The starting design is a 75-residue minibinder that lays helices 1 and 4 against a mostly loop-built surface of its target, a SpoU tRNA/rRNA methyltransferase from Acidobacteriota.

Target: MSDPSRLPVAVLLDNVRSMYNVGAFFRAADGVNLQKLCLCGITAHPPKKAISKTALGAEETVPWEHGWDAVEMAKHLRAEGFQLAAIETNPEATDLFDWQPRFPVCVVFGHEVGGLLPELLALADVHMRIPMRGEKTSLNVATAGGVVLYELLRKYQALQP

Starting binder: MLSKKEKFQEVLEFMRNLRKSKAENLGSEALKKKIEAFLEKLGLDSSKMNFDDFGKFDPTEALGKFYDQVEKLIK

The two are predicted to dock like this:
Amino acid sequence: MSDPSRLPVAVLLDNVRSMYNVGAFFRAADGVNLQKLCLCGITAHPPKKAISKTALGAEETVPWEHGWDAVEMAKHLRAEGFQLAAIETNPEATDLFDWQPRFPVCVVFGHEVGGLLPELLALADVHMRIPMRGEKTSLNVATAGGVVLYELLRKYQALQP
Amino acid sequence: MLSKKEKFQEVLEFMRNLRKSKAENLGSEALKKKIEAFLEKLGLDSSKMNFDDFGKFDPTEALGKFYDQVEKLIK
Repeated sequence: MSDPSRLPVAVLLDNVRSMYNVGAFFRAADGVNLQKLCLCGITAHPPKKAISKTALGAEETVPWEHGWDAVEMAKHLRAEGFQLAAIETNPEATDLFDWQPRFPVCVVFGHEVGGLLPELLALADVHMRIPMRGEKTSLNVATAGGVVLYELLRKYQALQP
Repeated sequence: MLSKKEKFQEVLEFMRNLRKSKAENLGSEALKKKIEAFLEKLGLDSSKMNFDDFGKFDPTEALGKFYDQVEKLIK
């Protein structure tokens, strides 16, 4: 079921359409040694040249799977014991840096413009935001992925003896 | 007067529902009519759609190509 040598974090991408963003997620996932990357909806999956361009081989080392229905995938992950954390821009969401995750955790990202489907948001156990201190109100979704994954790596390492 | 974000949300929900109902397995004319009706509801010009390739791809790939075309109409 899970690989104890990997960071107990999964990522679910629902309708992340840019193949360059998907490849960047693979690269970040490799960096933190992610448990698995779940590619849902219209999110493209390997093999694709555009994915390889930013993944640079990470699509060969990171476990991944594809499923059309992100809600069903999220329910399966929850049944496997993952806490579900939705990543969104709502200013009332929990600040990522103040969050105390309960591992294993699945972080969920959505469409670059449309965000997460309402049903997927409703299913999530927590809603997280990345603090934005400048003029922009959001990050590119793959950039957000990198920030979230490395913060989870940092938090997980702080829990180890 | 749907915002750009709301139009994308409608498109993504429409696509999810098409897949769940297995509408992508309908004959090409029935699927075309369903898509045209949806685009009309959003105020988008369905005459700019290319429907010729929909029956030639697996369902997930077909919906991805549908999305790519609709994205251009919103922007």

On the binder's helix 1, K5, F8, Q9 and L12 meet the target's H111–G114 loop, while M15, R16 and R19 reach the region around target W68. On helix 4, T60 and L63 also touch W68, and G64, Y67 and D68 gather around target R17. All structures and outcomes here are computed, not measured in a laboratory. Each mutant is built on and compared with the incumbent, the best design so far.

The first mutant, L12D, replaces a leucine that rests against target N15 and H111. It is predicted to bind far more weakly, and no reliable bound arrangement emerges. A likely cause is the cost of stripping water from a carboxylate where a nonpolar side chain used to sit.

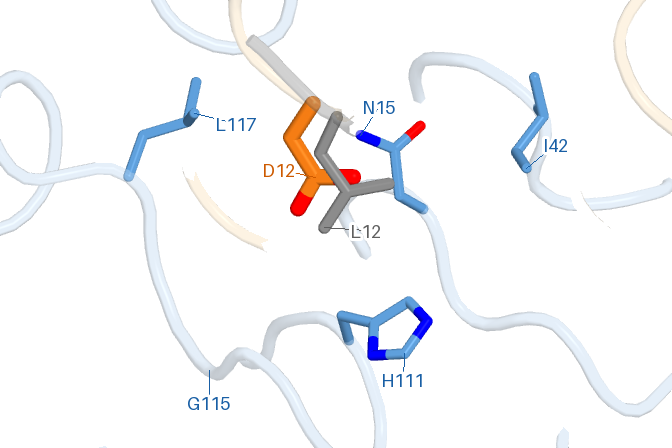
L12D, with the old side chain in gray, the new one in orange, and target N15, I42, H111, G115 and L117 in blue. These views use one predicted model apiece and draw its polar contacts as dashes; the text goes by what most predictions agree on, which may be fewer bonds.

T60M changes a helix 4 threonine that leans on target W68. The calculation has no real preference, and the starting design stays. Methionine touches the same ring, apparently to no greater benefit. Elsewhere, binder E71 gains a salt bridge to target R17, while binder Y67 loses its packing against H111.

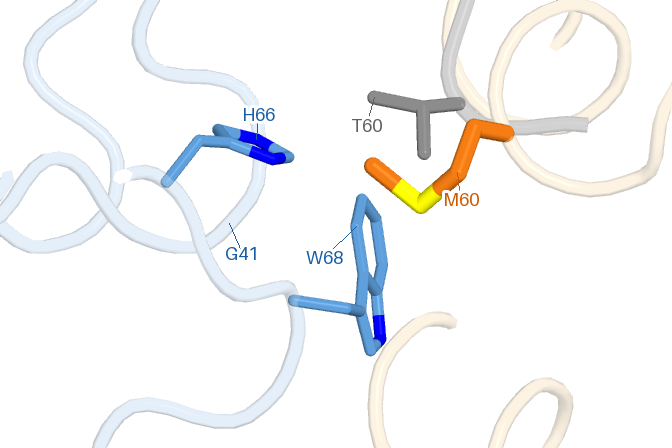
T60M beside target G41, H66 and W68.

L12N returns to the leucine against target N15 and H111. Predicted binding is about the same, so leucine is retained. Asparagine keeps the N15 contact but not the one with H111. It is nearly the same shape as aspartate, which suggests that charge was the trouble with L12D.

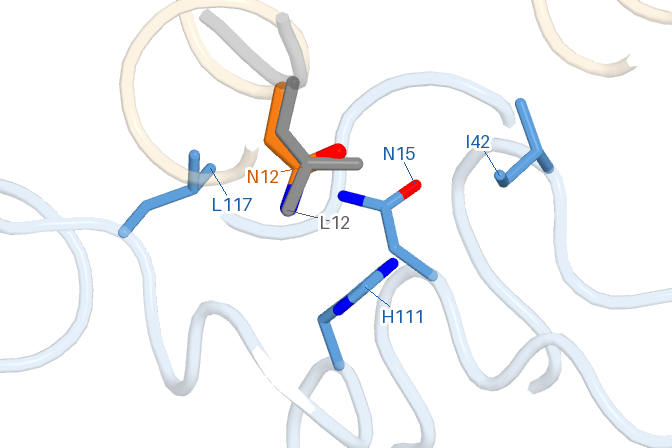
L12N with target N15, I42, H111 and L117.

F8Q puts an amide in place of the helix 1 ring that covers target H111 and V113. This mutant is strongly disfavored by the calculation and cannot be placed on the target with confidence. A flexible, polar glutamine is probably a poor partner for a valine and the face of a histidine.

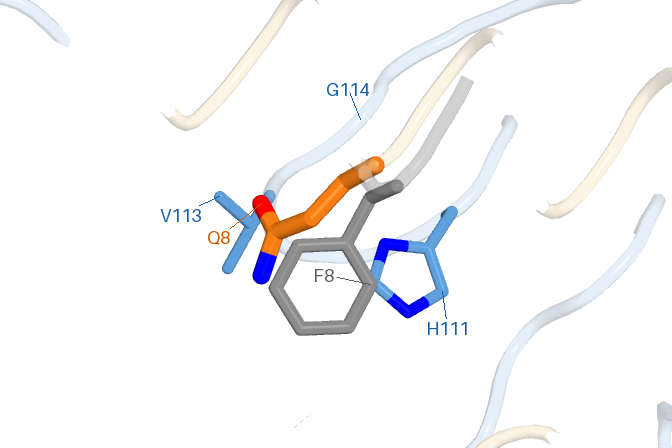
F8Q next to target H111, V113 and G114.

D68N neutralizes the binder aspartate that forms a salt bridge with target R17. It is expected to make little difference and is not kept. Asparagine only grazes R17, but binder E71 now pairs with that arginine, which may make up for the loss.

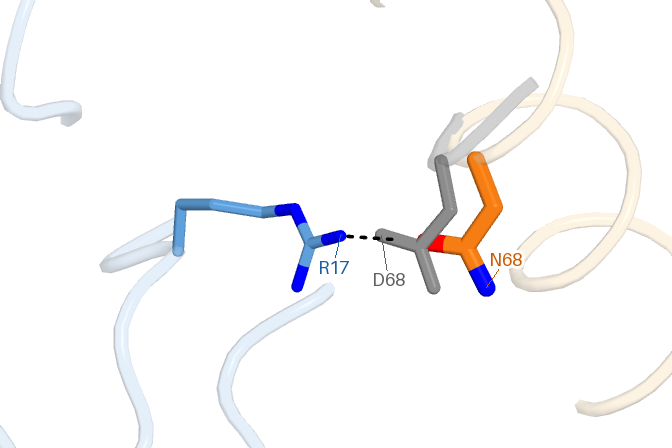
D68N and target R17.

Y67E replaces a helix 4 tyrosine that nestles among target R17, I42 and H111 and hydrogen-bonds to the histidine. The substitution is predicted to impair binding severely, leaving no dependable model of the complex. Although glutamate could in principle pair with R17, it presumably cannot replace the ring's broad packing surface.

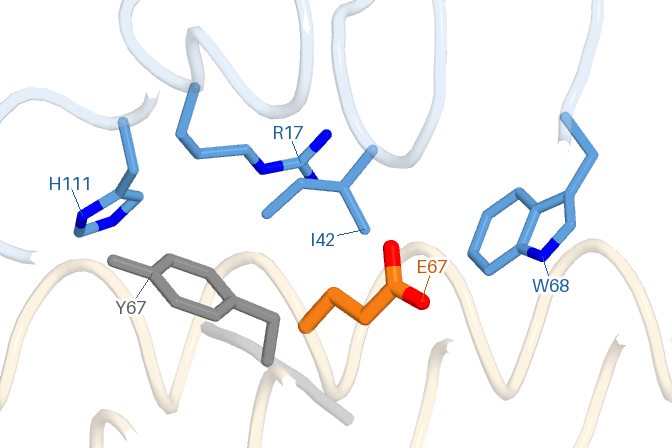
Y67E, laid onto the earlier design's pose, with target R17, I42, W68 and H111.

L12S puts a small hydroxyl-bearing residue where leucine meets target N15 and H111. It underperforms in silico by a wide margin. Serine hardly reaches N15 and L117, though binder K4 picks up a contact with target V113. Taken with the aspartate and asparagine results, this suggests that position 12 needs an uncharged side chain of roughly leucine's size.

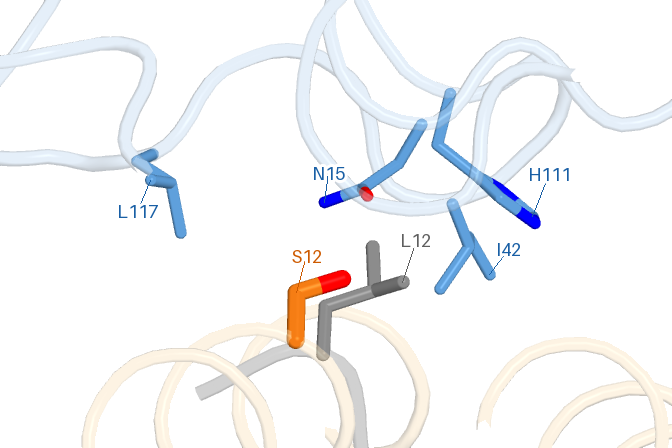
L12S among target N15, I42, H111 and L117.

F8H swaps the ring over target H111 and V113 for a smaller, more polar one. The mutant is predicted to bind more weakly. Histidine keeps both contacts, but binder Q9 no longer packs against target G114. The penalty is milder than with glutamine, perhaps because a ring preserves some of the fit even as hydrophobicity falls.

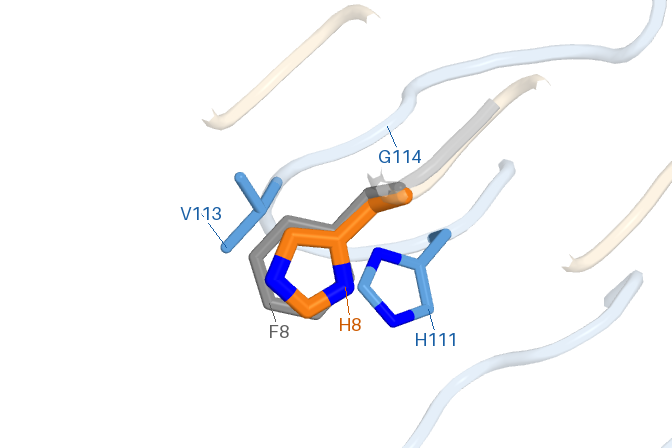
F8H facing target H111, V113 and G114.

Q9Y replaces the glutamine that touches target G114 and hydrogen-bonds to its backbone. It is expected to hurt binding greatly. Tyrosine lies against target L117 and P118 instead, and the hydrogen bond is gone. Glycine leaves its backbone accessible, and a polar link to it seems to be worth more than the added bulk.

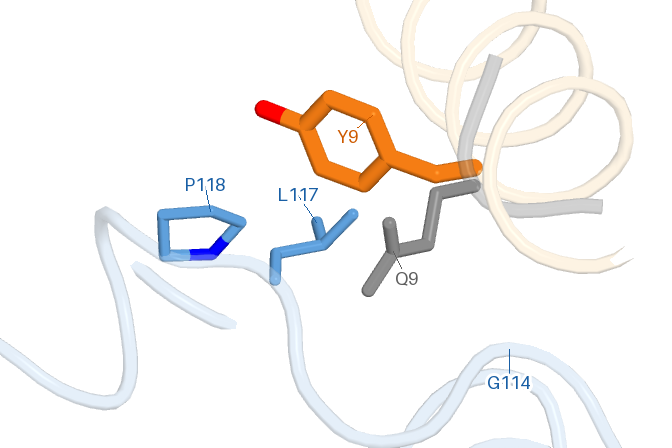
Q9Y with target G114, L117 and P118.

F8I brings a branched aliphatic residue to the phenylalanine's place on target H111 and V113. It is favored by the calculation and becomes the incumbent. Isoleucine holds both contacts and adds G114, while binder K5 now reaches V113. Across the variants at position 8, a hydrophobic side chain that fits the loop appears to matter more than aromaticity.

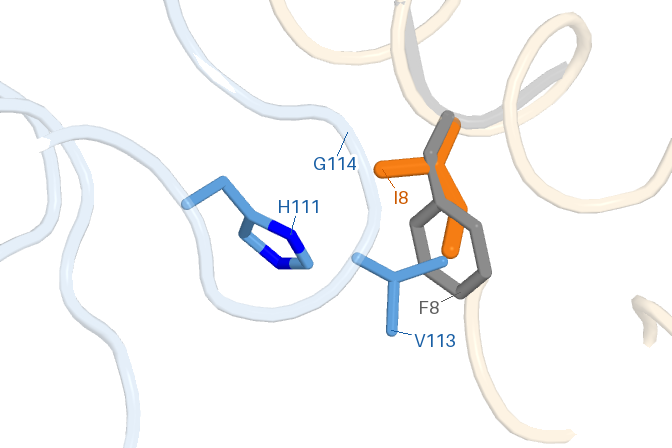
F8I alongside target H111, V113 and G114.

On the F8I background, R16Y replaces an arginine that forms salt bridges with target D69 and E119 and touches V71. The mutant is predicted to bind more tightly, so F8I/R16Y goes forward. Tyrosine hydrogen-bonds to D69 and lies against D69, V71, L117 and E119. This wider packing probably outweighs the salt bridges, which often contribute little when exposed to water. Binder K5 also loses touch with G114, and binder E13 now sits near the like-charged target E119.

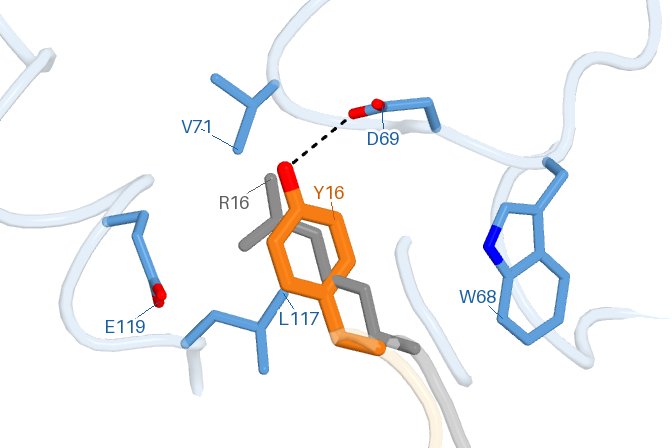
R16Y amid target W68, D69, V71, L117 and E119.

E13Y changes that glutamate, which rests on target P118 close to E119. It performs about as well as the incumbent in silico and is set aside. Tyrosine touches both residues and hydrogen-bonds to E119. The contacts look more attractive, so they do not explain the unchanged outcome.

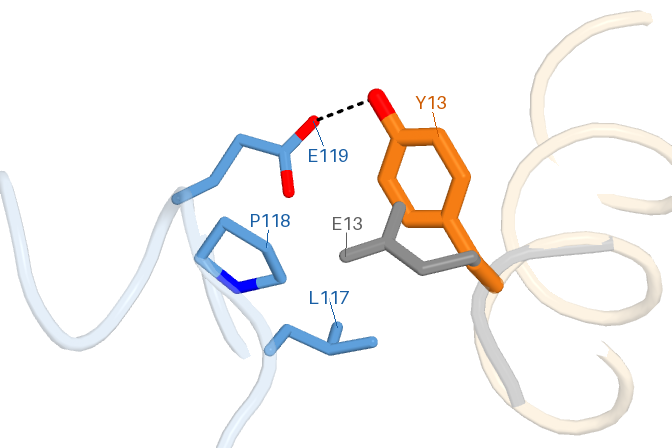
E13Y near target L117, P118 and E119.

L63K introduces a charge where a helix 4 leucine meets target W68. The calculation disfavors it. Lysine finds no lasting partner, binder M15 loses its contact with target I42, and the backbone hydrogen bond from binder G64 to target R17 disappears. Binder I8 and E71 gain contacts with G114 and R17, respectively, but removing nonpolar support at W68 may unsettle the way the helices sit.

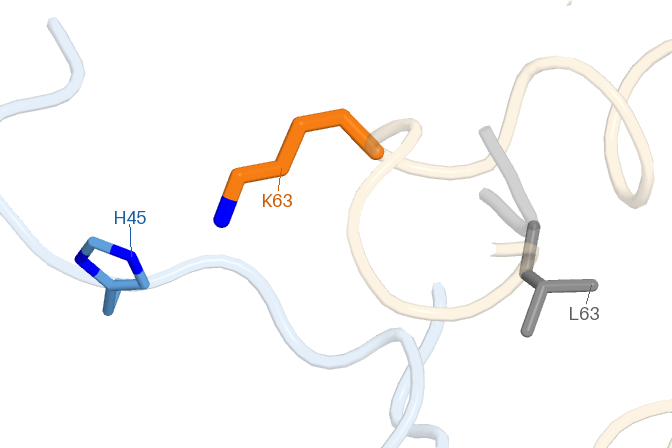
L63K, with the old binder laid onto the new pose and target H45 drawn.

E13N puts a short, neutral amide in place of the glutamate by target P118 and E119. Predicted binding hardly moves, and glutamate stays. Asparagine just brushes L117 and P118. Binder Y16 and K20 reach target W68 as T60 leaves it, and K20 pairs with target E72. Since neither neutral replacement helps, any repulsion between E13 and E119 is probably minor.

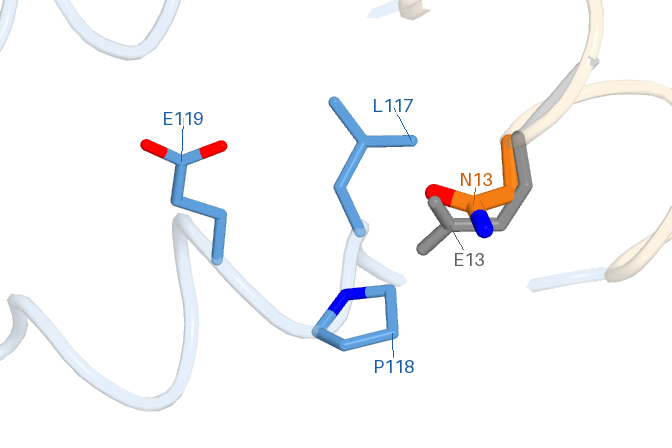
E13N beside target L117, P118 and E119.

E40K reverses a charge on binder helix 2, at a position with no persistent target contact. It is predicted to improve binding, making F8I/R16Y/E40K the incumbent. Lysine also stays clear of the target. At the interface, binder Y16 and K20 gain target W68, T60 loses it, K20 forms a salt bridge with target E72, and binder E13 is no longer close to E119. Much the same rearrangement accompanies E13N without benefit, so the contacts alone do not explain the gain. Longer-range attraction to the target's acidic residues is one possibility.

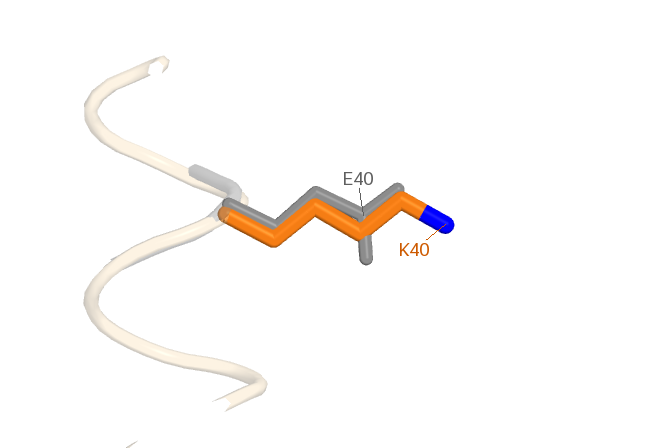
E40K, with no target residue near enough to be drawn.

L26E places a carboxylate in a binder loop, where the leucine has no consistent contact with the target. It is expected neither to help nor to hurt and is not carried forward. Glutamate makes no stable contact either, as fits a position outside the interface.

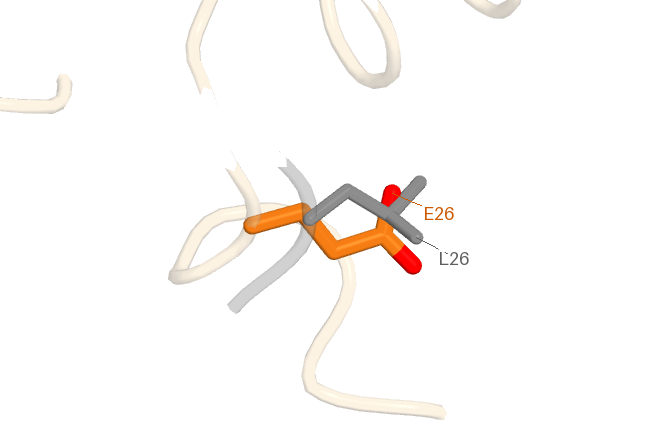
L26E, with no target residue within drawing range.

The best design overall is F8I/R16Y/E40K, which has a confidently modelled interface and is predicted to bind far more tightly than the start.

Final binder: MLSKKEKIQEVLEFMYNLRKSKAENLGSEALKKKIEAFLKKLGLDSSKMNFDDFGKFDPTEALGKFYDQVEKLIK

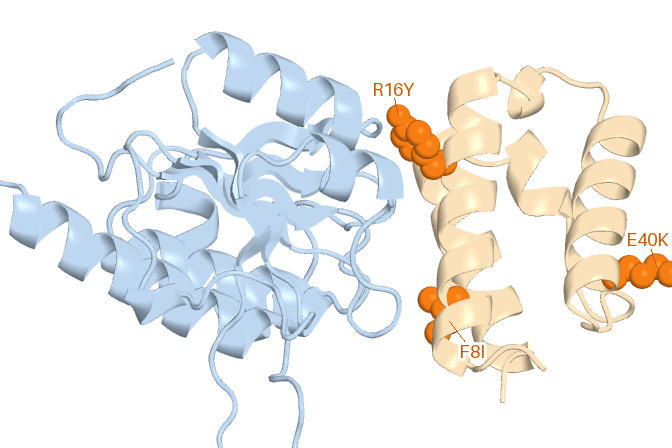
The final complex, with the target in pale blue, the binder in pale orange, and the F8I, R16Y and E40K side chains as orange spheres.

Against this target, the predictions favor a close fit to the H111–G114 loop: hydrophobic isoleucine at binder position 8, glutamine at 9 to hydrogen-bond with the G114 backbone, and an uncharged, leucine-sized residue at 12. They favor tyrosine both at 16, where it spans target W68, D69, V71 and L117, and at 67, among target R17, I42 and H111. Each combines ring packing with a hydrogen bond. Leucine is preferred to lysine at 63, although its W68 contact is not evident in the final complex, and lysine is preferred to glutamate at 40, away from the interface.

Binder K20 pairs with target D69 and E72 in the final model, but its contribution is untested, while positions 13, 26, 60 and 68 tolerate the substitutions tried. The changes to avoid, according to the calculations, are a polar residue at 8, a bulky ring at 9, a very small side chain at 12, and a negative charge at 12 or 67.